# Designing a minibinder against a CheW-like domain

The target was a CheW-like domain-containing protein from Pseudoclostridium thermosuccinogenes.

Target sequence: MSEIQLAVVKVKDEVFGVDSSCIKQIVKYQDVKKAKNMPDFIEGFVRHQDEDIPVVGLAGKLGLGETEATKKTKILLTRAGEFSLGFTVDDVTELVKYEDREIVPIPDVIRRAGNSHIKYIGRKDDDILCILDLNGILSKEEADKLKEKSGS

Starting binder, 92 residues: EEEKEFLEEFKEYLKDLKEEGLVTNAEIEKFEERADEVVANEKKRPRSRKRAAFRLIRKYISFFEENKEKLSNEDKQEIVALVMFLLGALAR

Structure prediction before any mutation:
Amino acid sequence: MSEIQLAVVKVKDEVFGVDSSCIKQIVKYQDVKKAKNMPDFIEGFVRHQDEDIPVVGLAGKLGLGETEATKKTKILLTRAGEFSLGFTVDDVTELVKYEDREIVPIPDVIRRAGNSHIKYIGRKDDDILCILDLNGILSKEEADKLKEKSGS
Amino acid sequence: EEEKEFLEEFKEYLKDLKEEGLVTNAEIEKFEERADEVVANEKKRPRSRKRAAFRLIRKYISFFEENKEKLSNEDKQEIVALVMFLLGALAR
Repeated sequence: MSEIQLAVVKVKDEVFGVDSSCIKQIVKYQDVKKAKNMPDFIEGFVRHQDEDIPVVGLAGKLGLGETEATKKTKILLTRAGEFSLGFTVDDVTELVKYEDREIVPIPDVIRRAGNSHIKYIGRKDDDILCILDLNGILSKEEADKLKEKSGS
Repeated sequence: EEEKEFLEEFKEYLKDLKEEGLVTNAEIEKFEERADEVVANEKKRPRSRKRAAFRLIRKYISFFEENKEKLSNEDKQEIVALVMFLLGALAR
């Protein structure tokens, strides 16, 4: 029997799970420096431990609107392959554990072709939780554009 | 109201799949039961986790409609199974 630990995050009026093993750190939203020459999906950069980390707005990527920062807004600092990446969420409400039997995978044909970015569905205690695939949130083209800018 | 509309649309697809031998009468009856429960509970829905699930079901039904001529029989059955699973969770 295996378990997955999830961070429960709020993005606009919706709530998602995120595999906490993908998250290196959760930081408060702070002054995000906008950048002229970055792709539109990048909200800007945040300074963390002497590194400028690009920040993606999950609300925008999920088609839910634009990030509207508040005192509850958080940035999930993750690693996307070779570099660090931040994801803005409107809140992080709890950490929960789901067992393998409580997780249903989404068929690959739907996940890859759809714009949902959902990898699993969790069902526990008569509740449901859509679980995001942060590793797949950026397309290959988007990730390549980020590498070009970050390499300079 | 929007939930009722797209659930009725998917019921029509289930009938087509039954004629193709991909879905049984029992599965259609279970779909109808769950869909009726979801519609009956629409007025009292929690806003957060269930909203994400409803958006996902809508995306899957739209994906099915746009791609049904390209989907394998196995993919069609997997989509039906996922929709049924989500409806069961939402019916509570």

All structures and effects on binding were computed rather than measured, with each outcome reflecting how a structure prediction model judged the interface.

## Round 1: G88Y

Gly88, in the binder's fourth helix, only grazed the target's Arg123. Carrying G88Y, the binder was predicted to bind like the starting design, which remained the lead. The tyrosine found no steady partner on the target, so its added bulk apparently went unused.

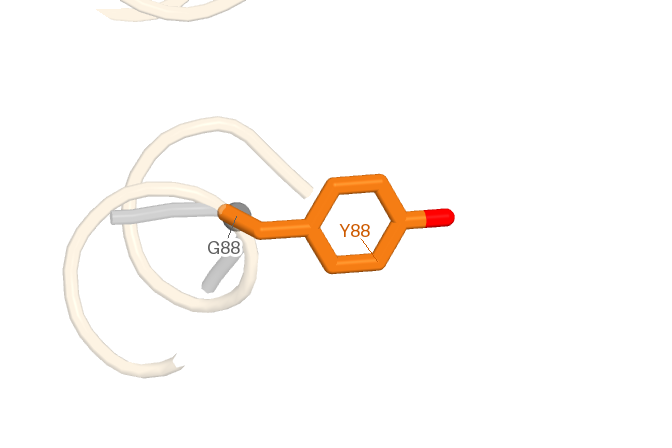
G88Y, with no target residue near enough to draw; close-ups show the old side chain in gray, the new one in orange and target residues in blue. Dashes in these pictures mark polar contacts in a single prediction; the text counts only contacts that most of the models share.

## Round 2: D75E

Asp75, also in helix 4, rested against the target's Val109. In terms of predicted binding, D75E left the binder on par with the current lead, and it was not kept. Glutamate met the same valine, suggesting that an extra methylene reached nothing new.

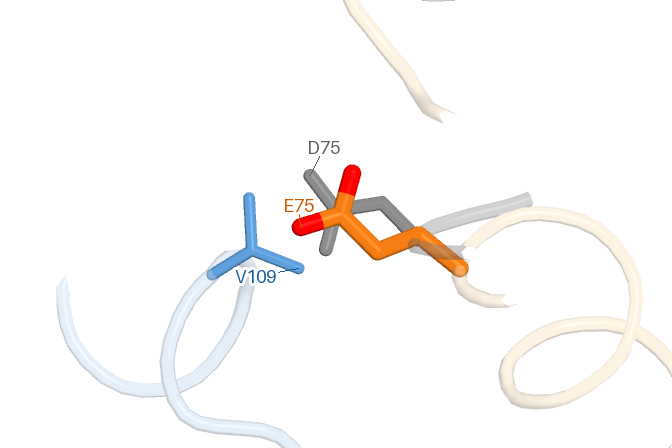
D75E beside the target's Val109.

## Round 3: R92N

The binder's C-terminal Arg92 formed a salt bridge with the target's Asp126 but also lay near the positively charged Arg123. With R92N, computed binding came out about equal to that of the current lead, which stayed in place. Asparagine only brushed those residues. Removing an attraction and a repulsion together may have had little net effect.

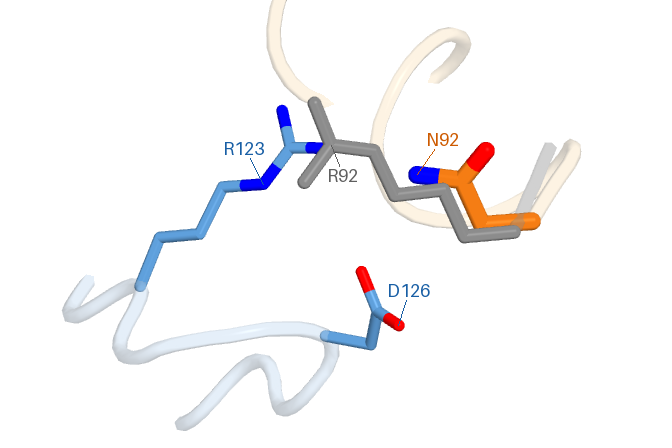
R92N with the target's Arg123 and Asp126.

## Round 4: L82I

Leu82, in helix 4, packed against the target's Ile106. The binder bearing L82I was predicted to engage the target more tightly than the current lead, and replaced it. Isoleucine touched Pro107 as well as Ile106, although the binder's Lys59 lost its hydrogen bond to the backbone of the target's Asn115. The branch nearer the backbone probably fitted this nonpolar loop better.

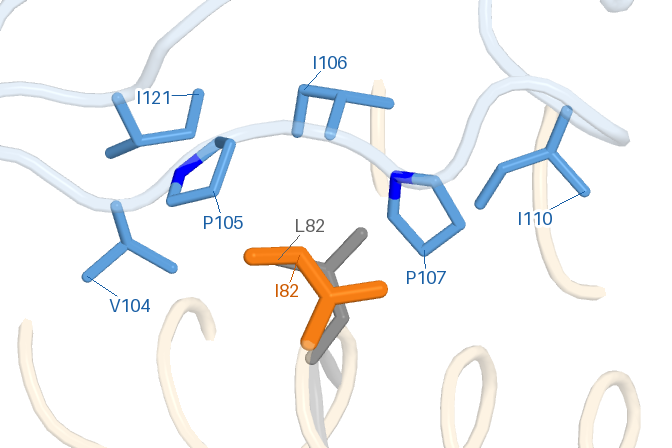
L82I among the target's Val104, Pro105, Ile106, Pro107, Ile110 and Ile121.

## Round 5: S48G

Ser48, in the binder's third helix, hydrogen-bonded to the backbone of the target's Asp13 and lay against Glu14 and Val15. The S48G variant was expected to bind more tightly than the current lead and was carried forward. Gly48 made a backbone-to-backbone hydrogen bond with Val15, while the binder's Arg49 gained a hydrogen bond to the target's Tyr98. Removing the side chain likely let the helix approach the target strand closely enough to pair backbones.

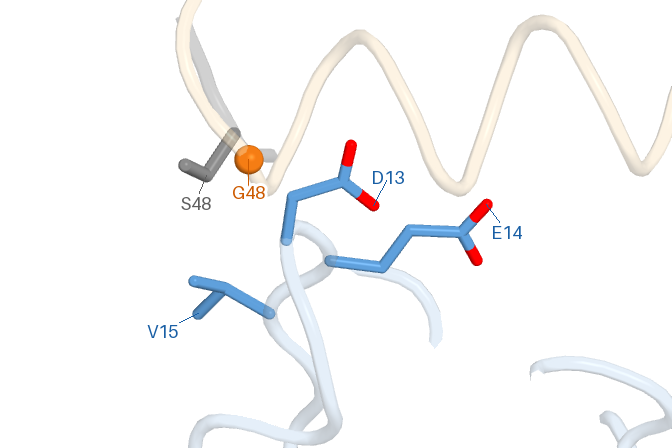
S48G next to the target's Asp13, Glu14 and Val15.

## Round 6: G48Q

This mutation put glutamine in place of the glycine that bonded to the target's Val15 backbone. In the G48Q variant, the modelled interaction was greatly weakened, so glycine stayed. Gln48 only skimmed the target's Lys10, Asp13, Glu14 and Val15. The backbone bond disappeared, as did the one from the binder's Arg55 to the target's Leu62 backbone. The order of glycine, then serine, then glutamine suggested that there was little room here.

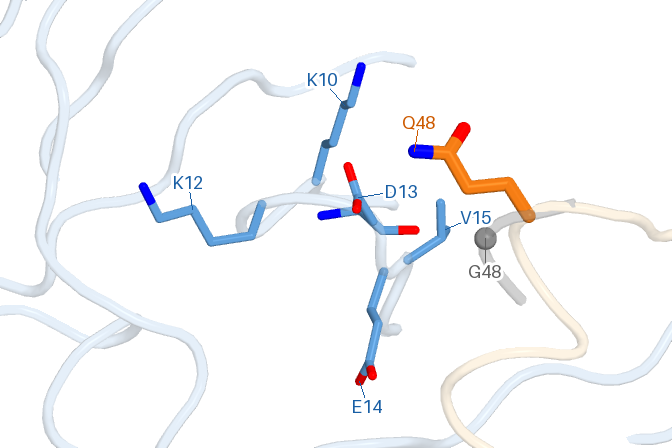
G48Q with the target's Lys10, Lys12, Asp13, Glu14 and Val15.

## Round 7: R55N and I82K

Arg55, in helix 3, formed a salt bridge with the target's Glu14, packed against Leu64 and hydrogen-bonded to the Leu62 backbone. The binder's Ile82 sat on the target's Ile106 and Pro107. Carrying R55N and I82K, the binder was predicted to bind like the current lead, and neither mutation was adopted.

Asn55 held on to Glu14 through a hydrogen bond. Lys82 lay along Pro107 and Ile121 and bonded to the Pro105 backbone, its hydrocarbon stem perhaps standing in for isoleucine. Both changes may have been tolerated, or one may have offset the other.

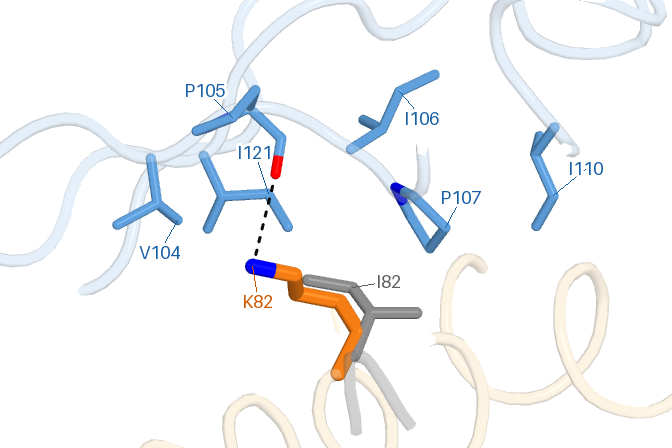
I82K among the target's Val104, Pro105, Ile106, Pro107, Ile110 and Ile121.

## Round 8: F63Q

Phe63, in helix 3, covered Val109, Ile110 and Ala113 on a target helix. In terms of predicted binding, F63Q made the binder inferior to the current lead and was dropped. Glutamine left that patch for the target's Gly114, and the binder's Ile82 lost touch with the target's Ile106. A polar amide was probably a poor substitute for a broad nonpolar ring.

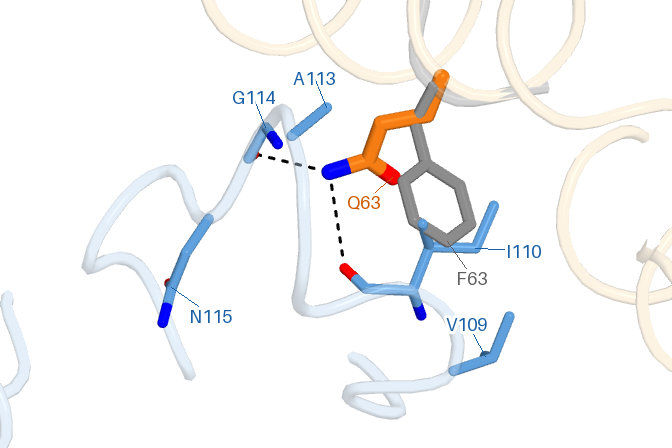
F63Q with the target's Val109, Ile110, Ala113, Gly114 and Asn115.

## Round 9: E42M and L86I

Glu42, in the binder's second helix, had no steady target contact, while Leu86 in helix 4 packed against the target's Ile121. With E42M and L86I, computed binding came out stronger than for the current lead, and both were kept. Met42 likewise had no lasting partner, and Ile86 still met Ile121. The contacts did not explain the gain, and neither mutation could be credited alone.

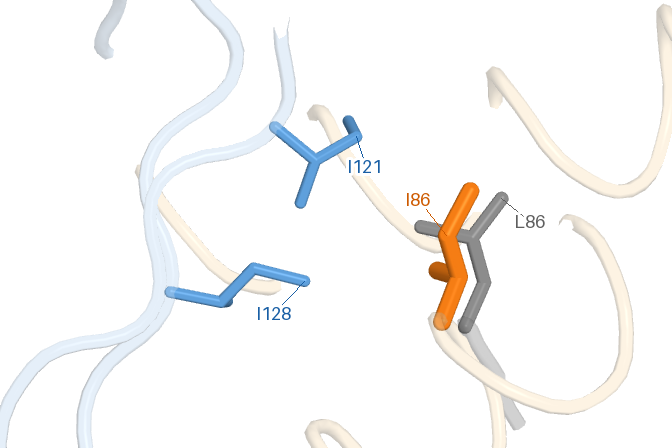
L86I beside the target's Ile121 and Ile128.

## Round 10: R49E

Arg49, in helix 3, formed salt bridges with the target's Glu94 and Asp127 and lay against Val15, Ile128 and Leu129. The binder bearing R49E was predicted to engage the target more tightly than the current lead, and took its place.

Glu49 kept only the Val15 contact. Elsewhere, the target's Asp126 gained a salt bridge from the binder's Arg45 and packing from its Ala89. That rearrangement may have helped, but the contacts gave no clear reason why giving up the arginine's salt bridges paid off.

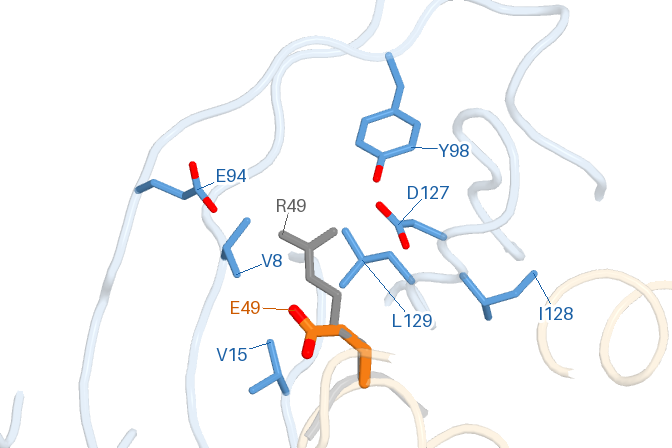
R49E with the target's Val8, Val15, Glu94, Tyr98, Asp127, Ile128 and Leu129.

## Round 11: A52N

Ala52, a helical turn beyond the binder's Gly48, nestled against the target's Glu14 and Phe16. The A52N variant was expected to bind far more weakly than the current lead and was set aside. Asn52 made a backbone hydrogen bond with Glu14 and touched Phe16 and Cys130. However, Gly48 lost its bond to the target's Val15, and the binder's Arg45 lost its salt bridge to the target's Asp126. The larger, polar side chain probably pushed the helix out of its close fit.

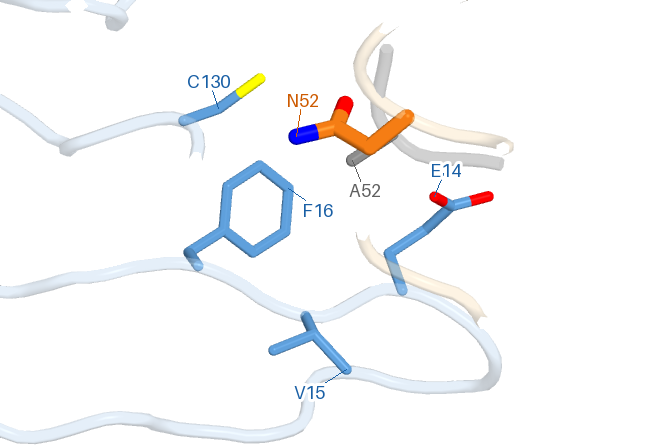
A52N against the target's Glu14, Val15, Phe16 and Cys130.

## Round 12: E49W and F63L

In helix 3, Glu49 touched the target's Val15, and Phe63 spanned its Val109, Ile110 and Ala113. In the variant with E49W and F63L, the modelled interaction was severely weakened, and both were discarded. Trp49 shifted onto the target's Asp127 and Ile128. Leu63 kept Ile110 and Ala113 but missed Val109, which the binder's Ile79 also lost. Either tryptophan's bulk or leucine's smaller reach could have been responsible.

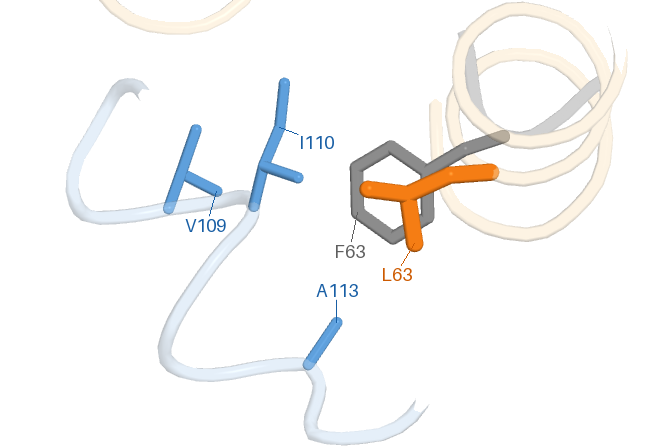
F63L over the target's Val109, Ile110 and Ala113.

## Round 13: R51N and I86V

Arg51, in helix 3, formed a salt bridge with the target's Asp13, and Ile86 in helix 4 now contacted both its Ile121 and Ile128. Carrying R51N and I86V, the binder was predicted to bind like the current lead, which was retained. Asn51 hydrogen-bonded to the Asp13 backbone, and Val86 reached both isoleucines. Each replacement kept its predecessor's partners, which plausibly explained the even result.

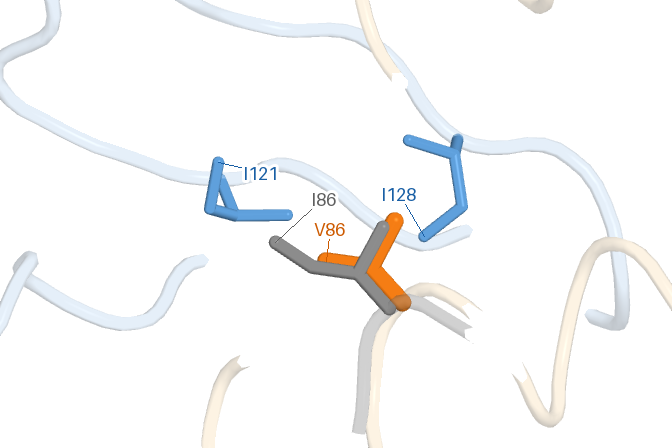
I86V beside the target's Ile121 and Ile128.

## Round 14: R92S

The binder's terminal Arg92 still paired with the target's Asp126 while sitting near its Arg123. In terms of predicted binding, R92S left the binder on par with the current lead and was not taken up. Serine stayed against Asp126 without a salt bridge, and the binder's Arg45 switched from Asp126 to the target's Asp127. As with asparagine, the result suggested that a positive charge at position 92 was dispensable.

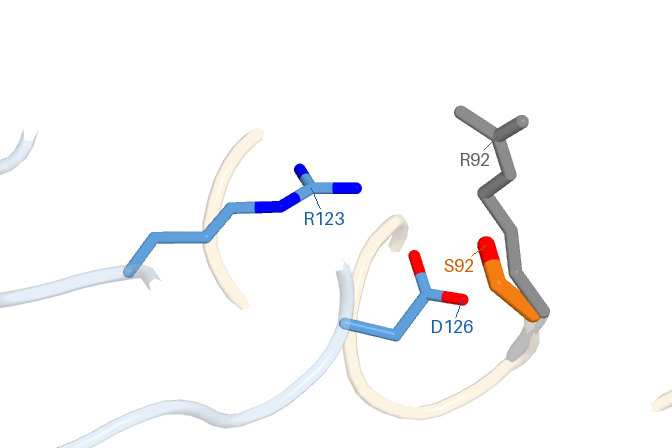
R92S with the target's Arg123 and Asp126.

## Round 15: F63G

This mutation removed the binder ring that lay across the target's Val109, Ile110 and Ala113. With F63G, computed binding came out weaker than for the current lead, so phenylalanine stayed. Glycine scarcely reached Ala113, and the binder's Ile79 and Ile82 lost the target's Val109 and Pro107, respectively. The ring likely both covered the patch and supported neighbouring packing, and glycine may also have loosened the helix.

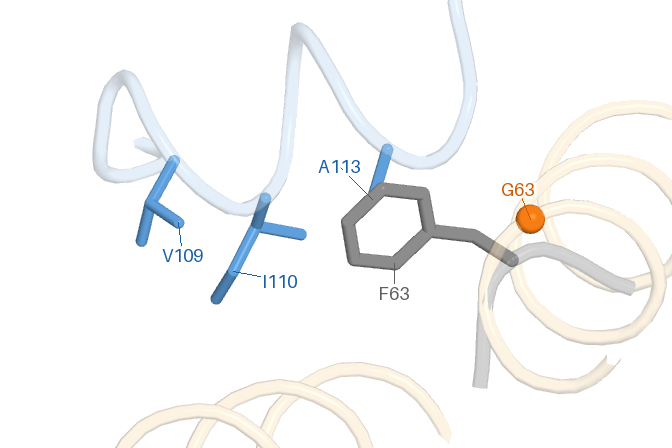
F63G near the target's Val109, Ile110 and Ala113.

## Round 16: R45A and R55I

Arg45, in a binder loop, formed a salt bridge with the target's Asp126. Arg55, in helix 3, engaged the target's Glu14, Leu64 and Leu62 backbone. The binder bearing R45A and R55I was predicted to engage the target far less tightly than the current lead, and the pair was rejected.

Ala45 made no steady contact, and Ile55 merely packed against Glu14. Unlike the asparagine in round 7, isoleucine could not hydrogen-bond to that carboxylate. Lost polar contacts were a likely cause, though the share of each mutation remained unknown.

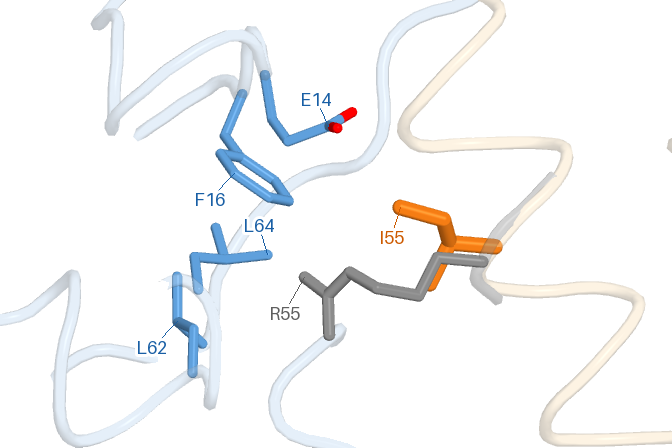
R55I with the target's Glu14, Phe16, Leu62 and Leu64.

## The resulting design

The best design was the round 10 lead, carrying E42M, S48G, R49E, L82I and L86I. It was predicted to bind far better than the starting binder, with a confidently modelled interface.

Final sequence: EEEKEFLEEFKEYLKDLKEEGLVTNAEIEKFEERADEVVANMKKRPRGEKRAAFRLIRKYISFFEENKEKLSNEDKQEIVAIVMFILGALAR

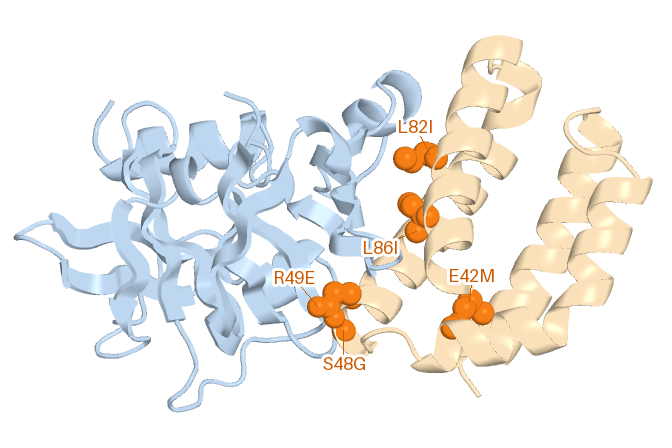
The final complex, with the target in pale blue, the binder in pale orange and side chains that differ from the start as orange spheres.

## What this target wants from a binder

The predictions favored small residues where helix 3 met the target strand around Glu14 to Phe16. Binder Gly48 allowed a backbone hydrogen bond with the target's Val15, and binder Ala52 fitted against the target's Phe16.

They also favored nonpolar cover for the target's surface from Val104 to Ala113, and for its Ile121 and Ile128. On the binder, this meant an aromatic ring at 63 and isoleucine over leucine at 82. Isoleucine and valine both appeared workable at 86, though each arrived with another mutation. Binder Leu56, Tyr60, Ile79 and Phe85 added nonpolar packing but were never varied.

Polar side chains at binder positions 45, 51 and 55 met the target's Asp126, Asp13 and Glu14, respectively. Paired mutations hinted that a hydrogen bond could replace the salt bridge at 51 or 55. Glutamate was preferred to arginine at 49, despite the salt bridges lost, while the changes tried at 75, 88 and 92 made little difference.

The changes to avoid, by these predictions, were larger side chains at 48 or 52, a polar or absent side chain at 63, E49W combined with F63L, and removing the polar groups at 45 and 55 together.